The target is a proline--tRNA ligase editing protein from unclassified Pelagibacteraceae.

Target sequence: MSINSVTKHLSEIAPDLIVIEHEKETASAEEAAEVHGVYVGQIVKTMALVVEDPILVMIAGDMKLDNKKYKTTFNKKAKMLNPEDTMKITSHPVGGVCPFGLPEKLKIYADISLNDYEKVIPAAGSRNSSVIVDRARLISLLDAKIIDVSVKK

Starting antibody Fv, with VH and VL each numbered sequentially: VH: EVQLLESGPELVRLGASVKVSCKASGYTFTLSLIYWVKQSHGKSLEWIGYIEVLIGFISYNQKFKGKATLTVDKSSSTAFMHLNSLTSEDSAVYYCARRLITTVDSNDLRYWGQGTSVTVSS VL: DIVMTQAAPSVPVTPGESVSISCRSSKSVKKLSGKYLLYWFLQRPGQSPQLLIYRASNRASGVPDRFSGSGSGTAFTLRISKVEAEDVGVYYCMQKSELSFTFGGGTKLDVK

Predicted structure:
């Protein structure tokens, strides 16, 4: 379903990028990092939030959203979409949200915390899928805007 | 059938280098991590490092940084460990082991090579 | 770095008896999704290590149910009920922390 929309989207814009399905859930950054044998900071957490409209914010797996930085950036308090709205708007479940395969275009932001590694690993539309991609390519493919809204956990 | 076949025994001089190979078969090599483990005679197992085959990410035990270098050749489904500047303390059996990135629980370090004996002589 | 200690270098046992092998860590073993990243291996004479237990309490595929793992935090135990002659060898615990691994010193099971 949502993994299929990601696979279809990637087949059109980056056919060399392969969606990897895992037998175990990788819904947390820590579980995904364990599965791949990499730093937690290489995992991309994609958060669905609301400013005026829904947006996606990508941060490194070892970071958390900083409310002050977020409010400075967006002039609004951070408000996460609930799980039901996340599914409706992104077609992806919580723990599987990624910026590919969306039913409608959303504004996509990338936190500077993604800069620590050349390769990063976002989810791919389900709680047990991922894709490995160059950080710079991920940002370019999505036309993501760079922001600074995170702090260490 | 999953197999990890290591290269044969090595007798090498002090100060020389050696390259141990680990040829994988029976599974998709690029979806795995390859671990390297040292066991000196009569001693415990000691982790050297691992390489995630698909992207080439490497984690080394700090003790072996500068001593060991891990590489892969995807086309031949083979992992390599290069040891430099050999001393008598490098004489050991060296194992490779694998884990899939698609499964983490029951397959974690389940499959091991047969071991490669390295003997460093003066 | 976490140090893994197996205080008993050898444990004598008679076939049919039960035995426990202890493993202690110098600090709490990493926990992921409610499970400690703590592993047990058996190395029989002349063989490669064999995985017995992963994530502290889960038996690996093909491992008899007479093997069980338990423990938490810094103290872990491998239990072997009704020891058989084939259980002879050295038992190692191993912890995983971030991107590194540490083995214990091993406990030889001396089956008499």
């Amino acid at each position: 379903m949502s993994i299929n929309s990601v696979t279809k989207h990637l087949s059109e814009i980056a056919p060399d990028l392969i969606v990897i399905e895992h037998e175990k859930e990788t819904a947390s950054a820590e579980e995904a990092a364990e599965v791949h044998g990499v730093y937690v900071g290489q995992i991309v957490k994609t958060m669905a939030l609301v400013v005026e409209d829904p947006i996606l914010v990508m941060i490194a797996g070892d970071m958390k959203l900083d409310n002050k930085k977020y409010k400075t950036t967006f002039n609004k308090k951070a408000k996460m979409l609930n799980p039901e709205d996340t599914m409706k708007i992104t077609s992806h479940p919580v723990g599987g949200v990624c910026p590919f395969g969306l039913p409608e275009k959303l504004k996509i932001y990338a936190d500077i915390s993604l800069n620590d590694y050349e390769k990063v690993i976002p989810a791919a539309g389900s709680r047990n899928s991922s894709v490995i991609v160059d950080r710079a390519r991920l940002i370019s493919l999505l036309d993501a805007k760079i922001i600074d809204v995170s702090v260490k956990k | 059938e999953v197999q990890l076949l290591e290269s044969g025994p090595e007798l090498v001089r002090l100060g020389a280098s050696v390259k141990v190979s680990c040829k994988a078969s029976g599974y998709t090599f690029t979806l795995s991590l390859i671990y390297w483990v040292k066991q000196s005679h009569g001693k415990s197992l000691e982790w050297i490092g691992y390489i995630e085959v698909l992207i080439g990410f490497i984690s080394y035990n700090q003790k072996f940084k500068g001593k060991a270098t891990l590489t892969v050749d995807k086309s031949s489904s083979t992992a390599f460990m290069h040891l430099n500047s050999l001393t008598s303390e490098d004489s050991a059996v060296y194992y490779c082991a694998r884990r899939l990135i698609t499964t983490v629980d029951s397959n974690d370090l389940r499959y091991w090579g047969q071991g490669t004996s390295v003997t460093v002589s003066s | 770095d976490i140090v893994m200690t197996q205080a008993a270098p050898s444990v004598p046992v008679t076939p049919g008896e039960s035995v426990s092998i202890s493993c202690r860590s110098s600090k709490s073993v990493k926990k992921l999704s409610g499970k400690y990243l703590l592993y047990w291996f058996l190395q029989r004479p002349g063989q490669s290590p064999q995985l017995l237990i992963y994530r502290a309490s889960n038996r690996a595929s093909g491992v008899p149910d007479r093997f069980s793992g338990s423990g938490s935090g810094t103290a872990f135990t491998l239990r072997i009920s009704k020891v058989e002659a084939e259980d002879v060898g050295v038992y190692y615990c191993m912890q995983k922390s971030e991107l590194s691994f540490t083995f214990g010193g091993g406990t030889k099971l001396d089956v008499k």

Every structure and binding change here is a computed prediction, not a laboratory measurement.

## Mutant 1

Weaker or stronger: the binder with VH E52S, VH N107D and VL L32I?

Result: Stronger, by prediction. VL Ile32 keeps leucine's contacts with target Glu31 and Glu34 but lets go of Glu30. VH Glu52 only grazes target His36, and neither Ser52 nor either residue at VH 107 holds a steady contact. VH Asp105 also loses its salt bridge to target Lys24. These contacts do not explain the gain, but all three replacements carry forward as the current lead.

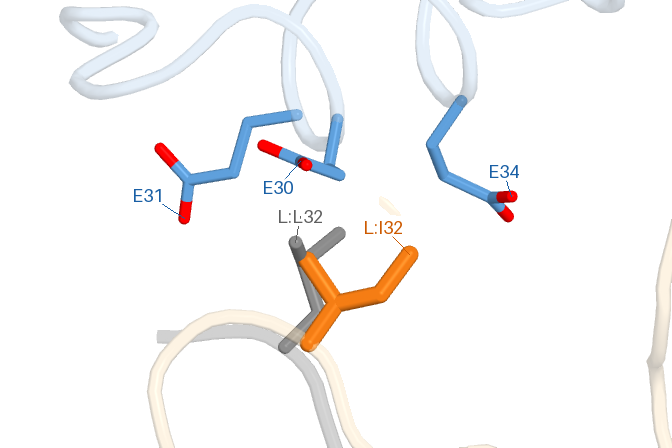
VL L32I near target Glu30, Glu31 and Glu34, with the old side chain gray, the new one orange and target residues blue. In every panel, a dashed line is a polar contact in that particular model; only those that persist from model to model count as bonds in the text.

## Mutant 2

Would VH I101K help or hurt the predicted interaction with the target?

Result: Hurt, and badly. Ile101, in CDR-H3, rests against target Ile20 and His36, and its backbone hydrogen-bonds to His22. Lysine keeps the bond and the His36 contact but loses Ile20. A charged tip probably suits this partly nonpolar site poorly, and isoleucine stays.

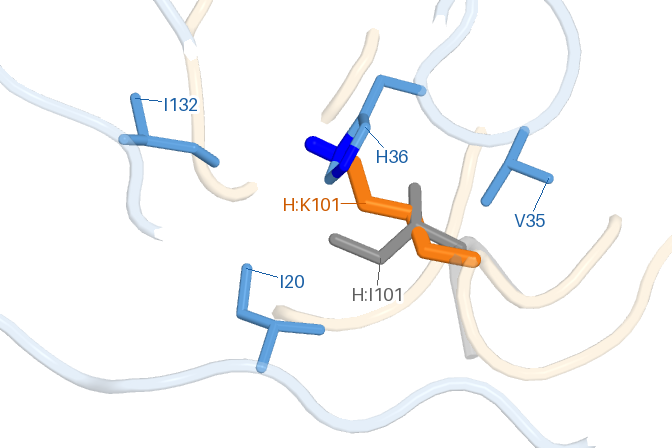
VH I101K with target Ile20, Val35, His36 and Ile132.

## Mutant 3

Might the mutant with VH F57A and VL L37F be expected to bind more poorly?

Result: Yes, far poorer binding is expected. VH Phe57, in CDR-H2, lies across target Gly37, Val38, Tyr39 and Gln42, whereas alanine makes no lasting contact. VL Phe37 sits more firmly against target Glu34 than leucine does. Losing the VH ring is the likelier cause, though the replacements are not separated here. Neither is kept.

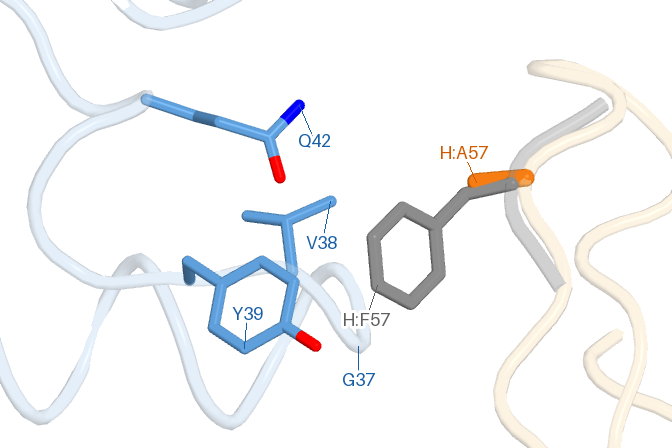
VH F57A with target Gly37, Val38, Tyr39 and Gln42.

## Mutant 4

Weaker or stronger: the binder with VH I101Y and VH D105Q?

Result: Much weaker, as modelled. Tyr101 hydrogen-bonds to target His36 but gives up isoleucine's Ile20 contact and backbone bond to His22. Gln105 turns a like-charge encounter with target Glu34 into a hydrogen bond. New hydrogen bonds evidently need not improve a design; the bulky ring may unseat the loop. Both replacements are dropped.

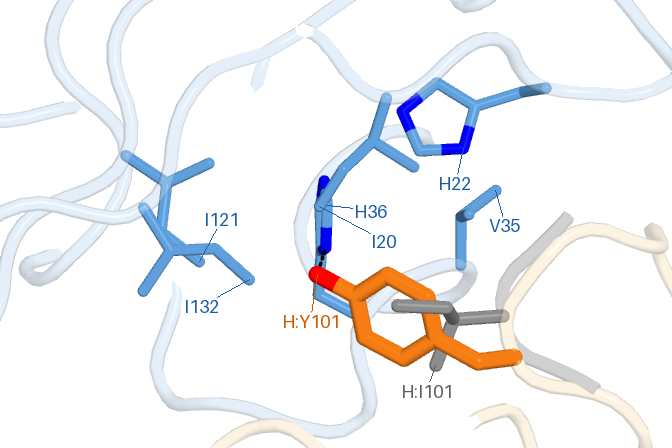
VH I101Y with target Ile20, His22, Val35 and His36.

## Mutant 5

Would VH F57Y help or hurt the modelled interaction?

Result: Hurt, severely. Where phenylalanine covers the target stretch from Gly37 to Gln42, tyrosine only brushes Gly37 and Tyr39. VH Ile101 also loses target Ile20, despite small gains elsewhere. Since the only chemical difference is a hydroxyl, the site seems to lack room or a partner for it. Phe57 remains.

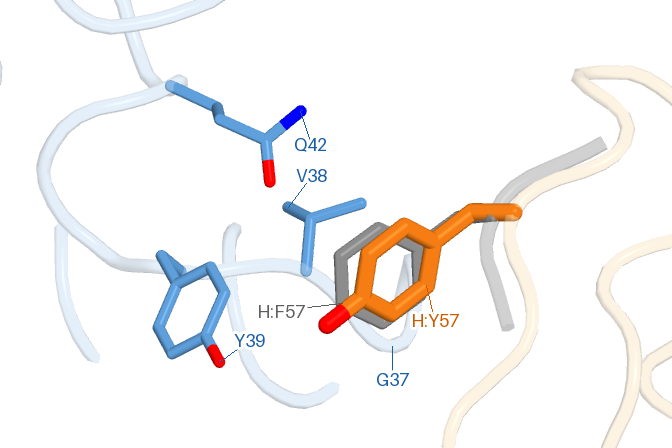
VH F57Y with target Gly37, Val38, Tyr39 and Gln42.

## Mutant 6

Might the VH T103L mutant be expected to bind more poorly?

Result: No; it should bind better. Threonine and leucine both lean on target Glu23, but VH Val104 now also reaches target Thr26 and Glu31, and VH Leu54 reaches Ile20. A nonpolar side chain may suit the carbon stem of the glutamate and help settle CDR-H3. This becomes the current lead.

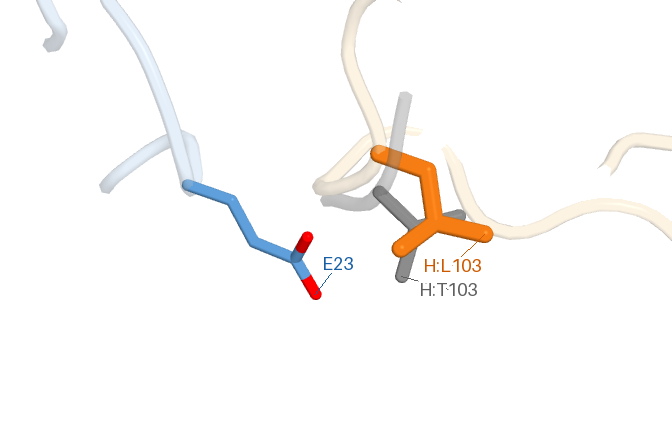
VH T103L beside target Glu23.

## Mutant 7

Weaker or stronger: the binder with VH L33I and VL E98D?

Result: Predicted to be stronger. VH Leu33, in CDR-H1, presses on target His36, while isoleucine only skims Val35, His36 and Gly37. VL 98 has no steady contact before or after. The new interactions appear in CDR-H2, where VH Ser52 hydrogen-bonds to the backbone of target His36 and VH Ile55 meets Val38. The benefit may therefore be indirect, and the pair joins the current lead with the credit undivided.

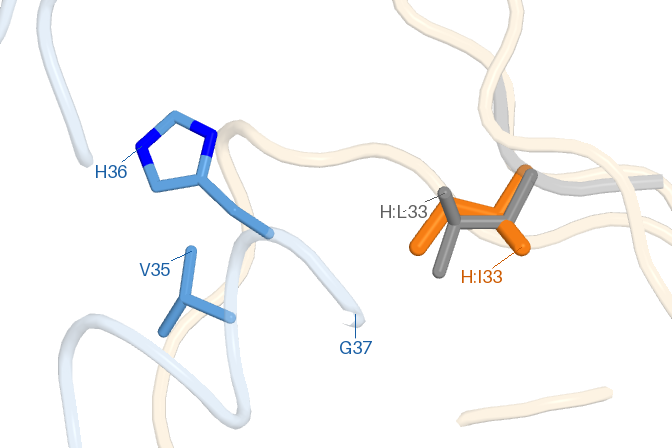
VH L33I with target Val35, His36 and Gly37.

## Mutant 8

Would VH Y50A, VH L103H and VL S33A help or hurt predicted binding?

Result: Hurt, by a wide margin. VH Tyr50 lies against target Gly37 and hydrogen-bonds to its backbone; alanine does neither. VL Ala33 still touches target Glu31 but cannot make serine's hydrogen bond. VH His103 retains the contact with target Glu23, while the VH Ser52 bond disappears. The lost hydrogen bonds plausibly matter, though no one replacement can be blamed. None is kept.

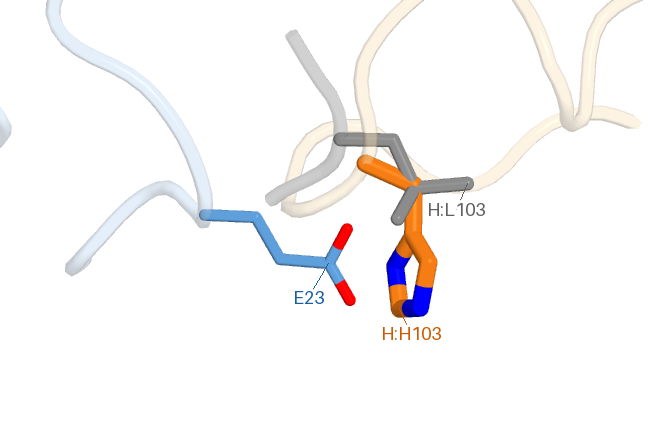
VH L103H beside target Glu23.

## Mutant 9

Might the mutant with VH I33L, L103G and D108V be expected to bind more poorly?

Result: Yes, poorer binding is expected. Leu33, like isoleucine, touches the target only lightly, and Gly103 gives up most of the contact with target Glu23. Val108 removes a negative charge near target Glu34, and VH Asp107 gains a salt bridge to Lys24, but the VH Ser52 bond is lost. Better charge pairing apparently fails to offset the losses, and the current lead stands.

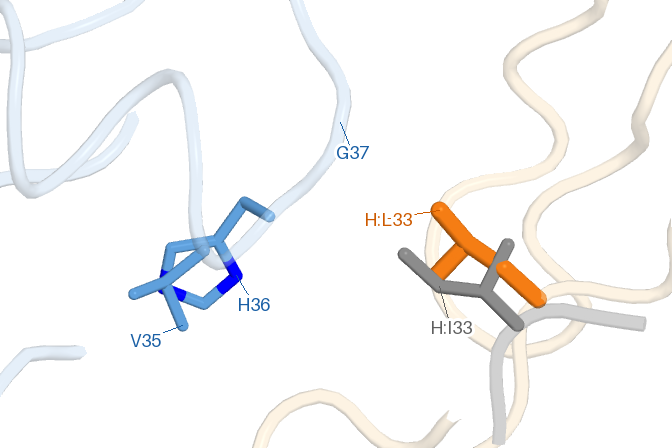
VH I33L with target Val35, His36 and Gly37.

## Mutant 10

Weaker or stronger: the binder with VH L103V?

Result: Neither, according to the prediction. Valine trades leucine's firm contact with target Glu23 for glancing ones with Glu23 and Val35, and VH Asp105 loses its backbone bond to Lys24. Valine is about the size of the original threonine, so nonpolar character may count for more here than length. Leucine stays.

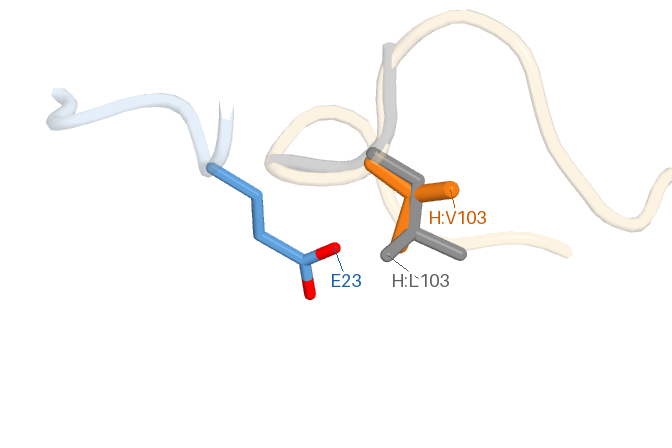
VH L103V beside target Glu23.

## Mutant 11

Would VH R99V, VH I101N and VL I32D help or hurt the computed interaction?

Result: Hurt, greatly, and the complex cannot be placed reliably, so the new contacts are unknown. In the current lead, VH Arg99 hydrogen-bonds to the backbone of target Glu34 and Val35, which valine's side chain cannot do. VH Asn101 would bring a polar group to target Ile20, and VL Asp32 a negative charge to Glu31 and Glu34. Any of these could contribute, and all are discarded.

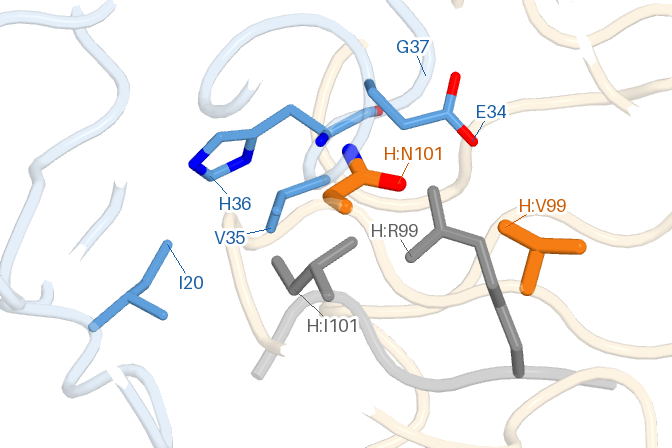
VH I101N and R99V, laid onto the earlier design's pose, with target Ile20, Glu34, Val35, His36 and Gly37.

## Mutant 12

Might the mutant with VH I55L, T102E and L103W be expected to bind more poorly?

Result: Yes, much poorer binding is expected. Leu55 keeps isoleucine's contacts with target Lys119 and Ile132 but loses Val38 and Ile121. Thr102 pairs backbone to backbone with target Glu23; Glu102 loses that bond and just grazes Glu21 and His22. Trp103, despite its size, hardly reaches Glu23. Added charge and bulk may push CDR-H3 off this acidic stretch, but the effects are entangled. The current lead is unchanged.

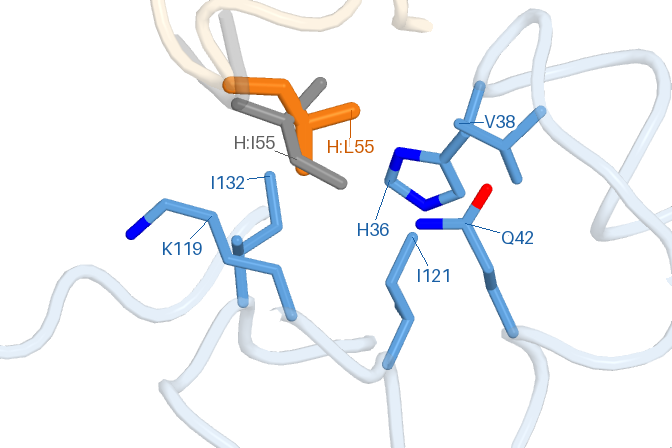
VH I55L with target Val38, Lys119, Ile121 and Ile132.

## Mutant 13

Weaker or stronger: the binder with VH L54Q?

Result: Neither; predicted binding is about the same. Leucine touches target Ile20 and Ile132, and glutamine keeps only Ile132. Meanwhile VH Asp105 swaps its backbone bond to target Lys24 for a salt bridge. Position 54 seems to tolerate a polar group, perhaps because the tip can face water. Leucine is retained.

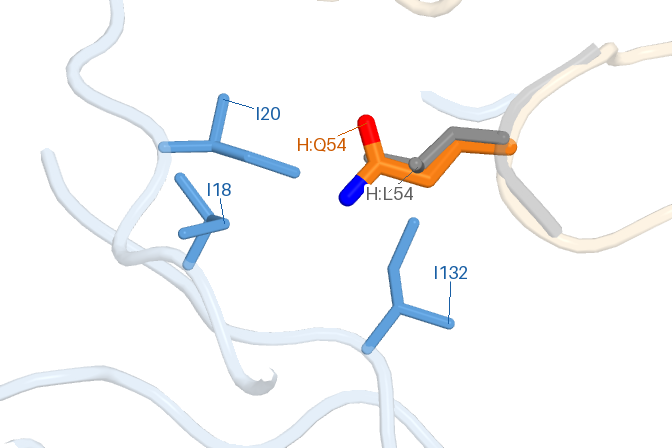
VH L54Q with target Ile18, Ile20 and Ile132.

## Mutant 14

Would VH S52R, VH F57Y and VL L99A help or hurt predicted binding?

Result: Hurt, heavily, with no trustworthy model of the complex to inspect. Arginine puts a long side chain where VH Ser52 bonds to the backbone of target His36, and alanine trims away VL Leu99, which rests on target Val38 and Tyr39. Since F57Y is very costly alone, the other two cannot be judged. None carries forward.

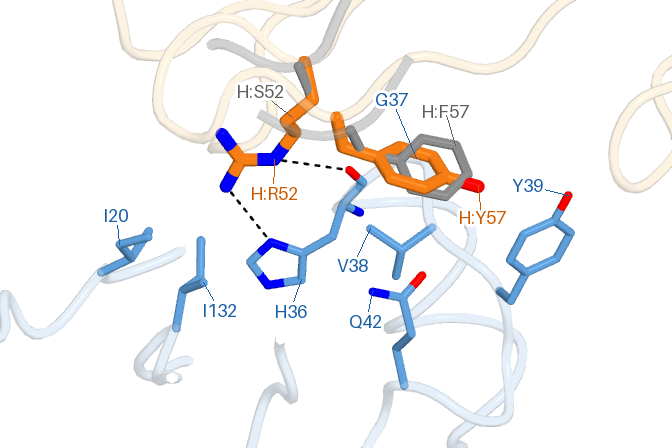
VH F57Y and S52R with target His36, Gly37, Val38, Tyr39 and Gln42.

## Mutant 15

Might the VH F57V mutant be expected to bind more poorly?

Result: Yes, far poorer binding is expected. Phenylalanine's coverage of target Gly37, Val38 and Tyr39 shrinks to faint contacts with Gly37 and Gln42. VH Ser52 loses its bond, and VH Ile55 loses target Val38. Read alongside alanine and tyrosine, this suggests the site needs a broad, flat and wholly nonpolar ring. Phe57 stays.

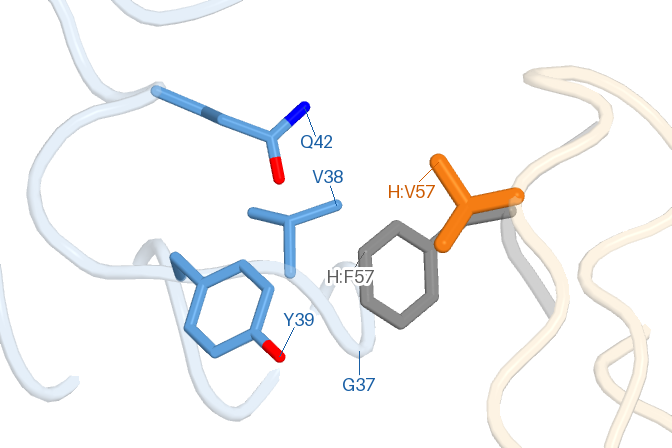
VH F57V with target Gly37, Val38, Tyr39 and Gln42.

## Mutant 16

Weaker or stronger: the binder with VH S52H?

Result: Weaker, as computed. Histidine replaces serine's hydrogen bond to the target His36 backbone with light contacts to His36 and Ile132. VH Leu54 loses target Ile20 and Ile132, and VH Ile55 loses Val38, suggesting that the larger side chain props CDR-H2 away from the surface. Serine is kept.

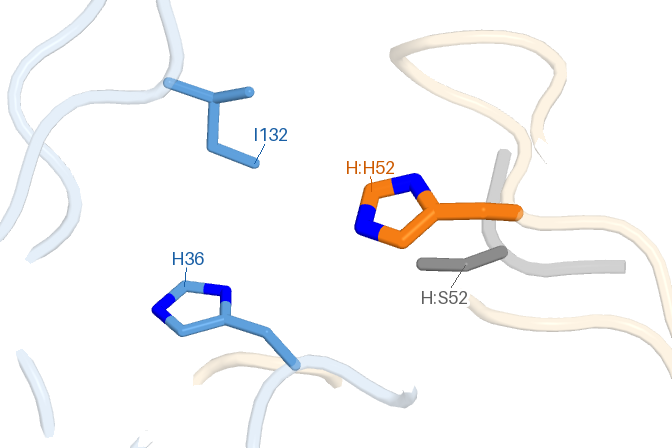
VH S52H with target His36 and Ile132.

## What the predictions favor

The best design is mutant 7, carrying VH L33I, E52S, T103L and N107D with VL L32I and E98D. It is predicted to bind far better than the starting antibody, through a confidently modelled interface.

Its sequence: VH: EVQLLESGPELVRLGASVKVSCKASGYTFTLSIIYWVKQSHGKSLEWIGYISVLIGFISYNQKFKGKATLTVDKSSSTAFMHLNSLTSEDSAVYYCARRLITLVDSDDLRYWGQGTSVTVSS VL: DIVMTQAAPSVPVTPGESVSISCRSSKSVKKISGKYLLYWFLQRPGQSPQLLIYRASNRASGVPDRFSGSGSGTAFTLRISKVEAEDVGVYYCMQKSDLSFTFGGGTKLDVK

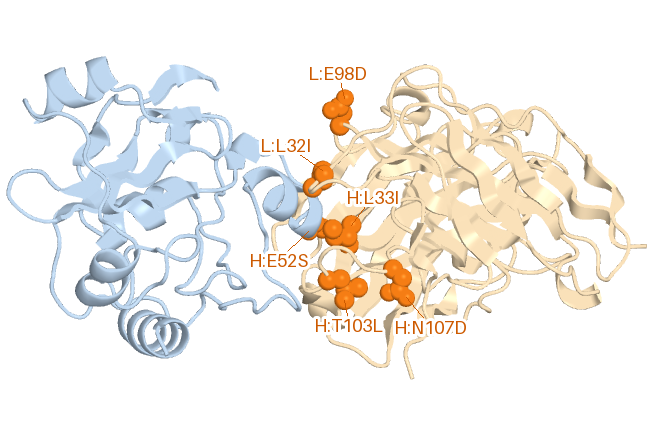
The whole final complex, with the target pale blue, the binder pale orange and side chains that differ from the start as orange spheres.

The predictions most clearly favor phenylalanine at VH 57, over target Gly37 to Tyr39, and isoleucine at VH 101, against target Ile20 and His36. They also favor a small hydrogen-bonding residue at VH 52 and a modest aliphatic one, leucine or valine, at VH 103. VH 54 is more forgiving.

Other contacts look worth preserving, although these positions are changed only in combination, if at all. VH Tyr50, Arg99 and Thr102 hydrogen-bond to the target's backbone, while VH Ile55, VH Val104 and VL Leu99 supply nonpolar contact. On the acidic helix, VL Ser33 and Arg55 engage target Glu31, and VL Lys96 pairs with Glu34.

The predictions argue against shrinking the VH 57 ring or giving it a hydroxyl, placing charged or polar groups at VH 101, and crowding VH 52. They favor a close fit that preserves the bonds to the target's backbone over extra polar contacts gained at the expense of that fit.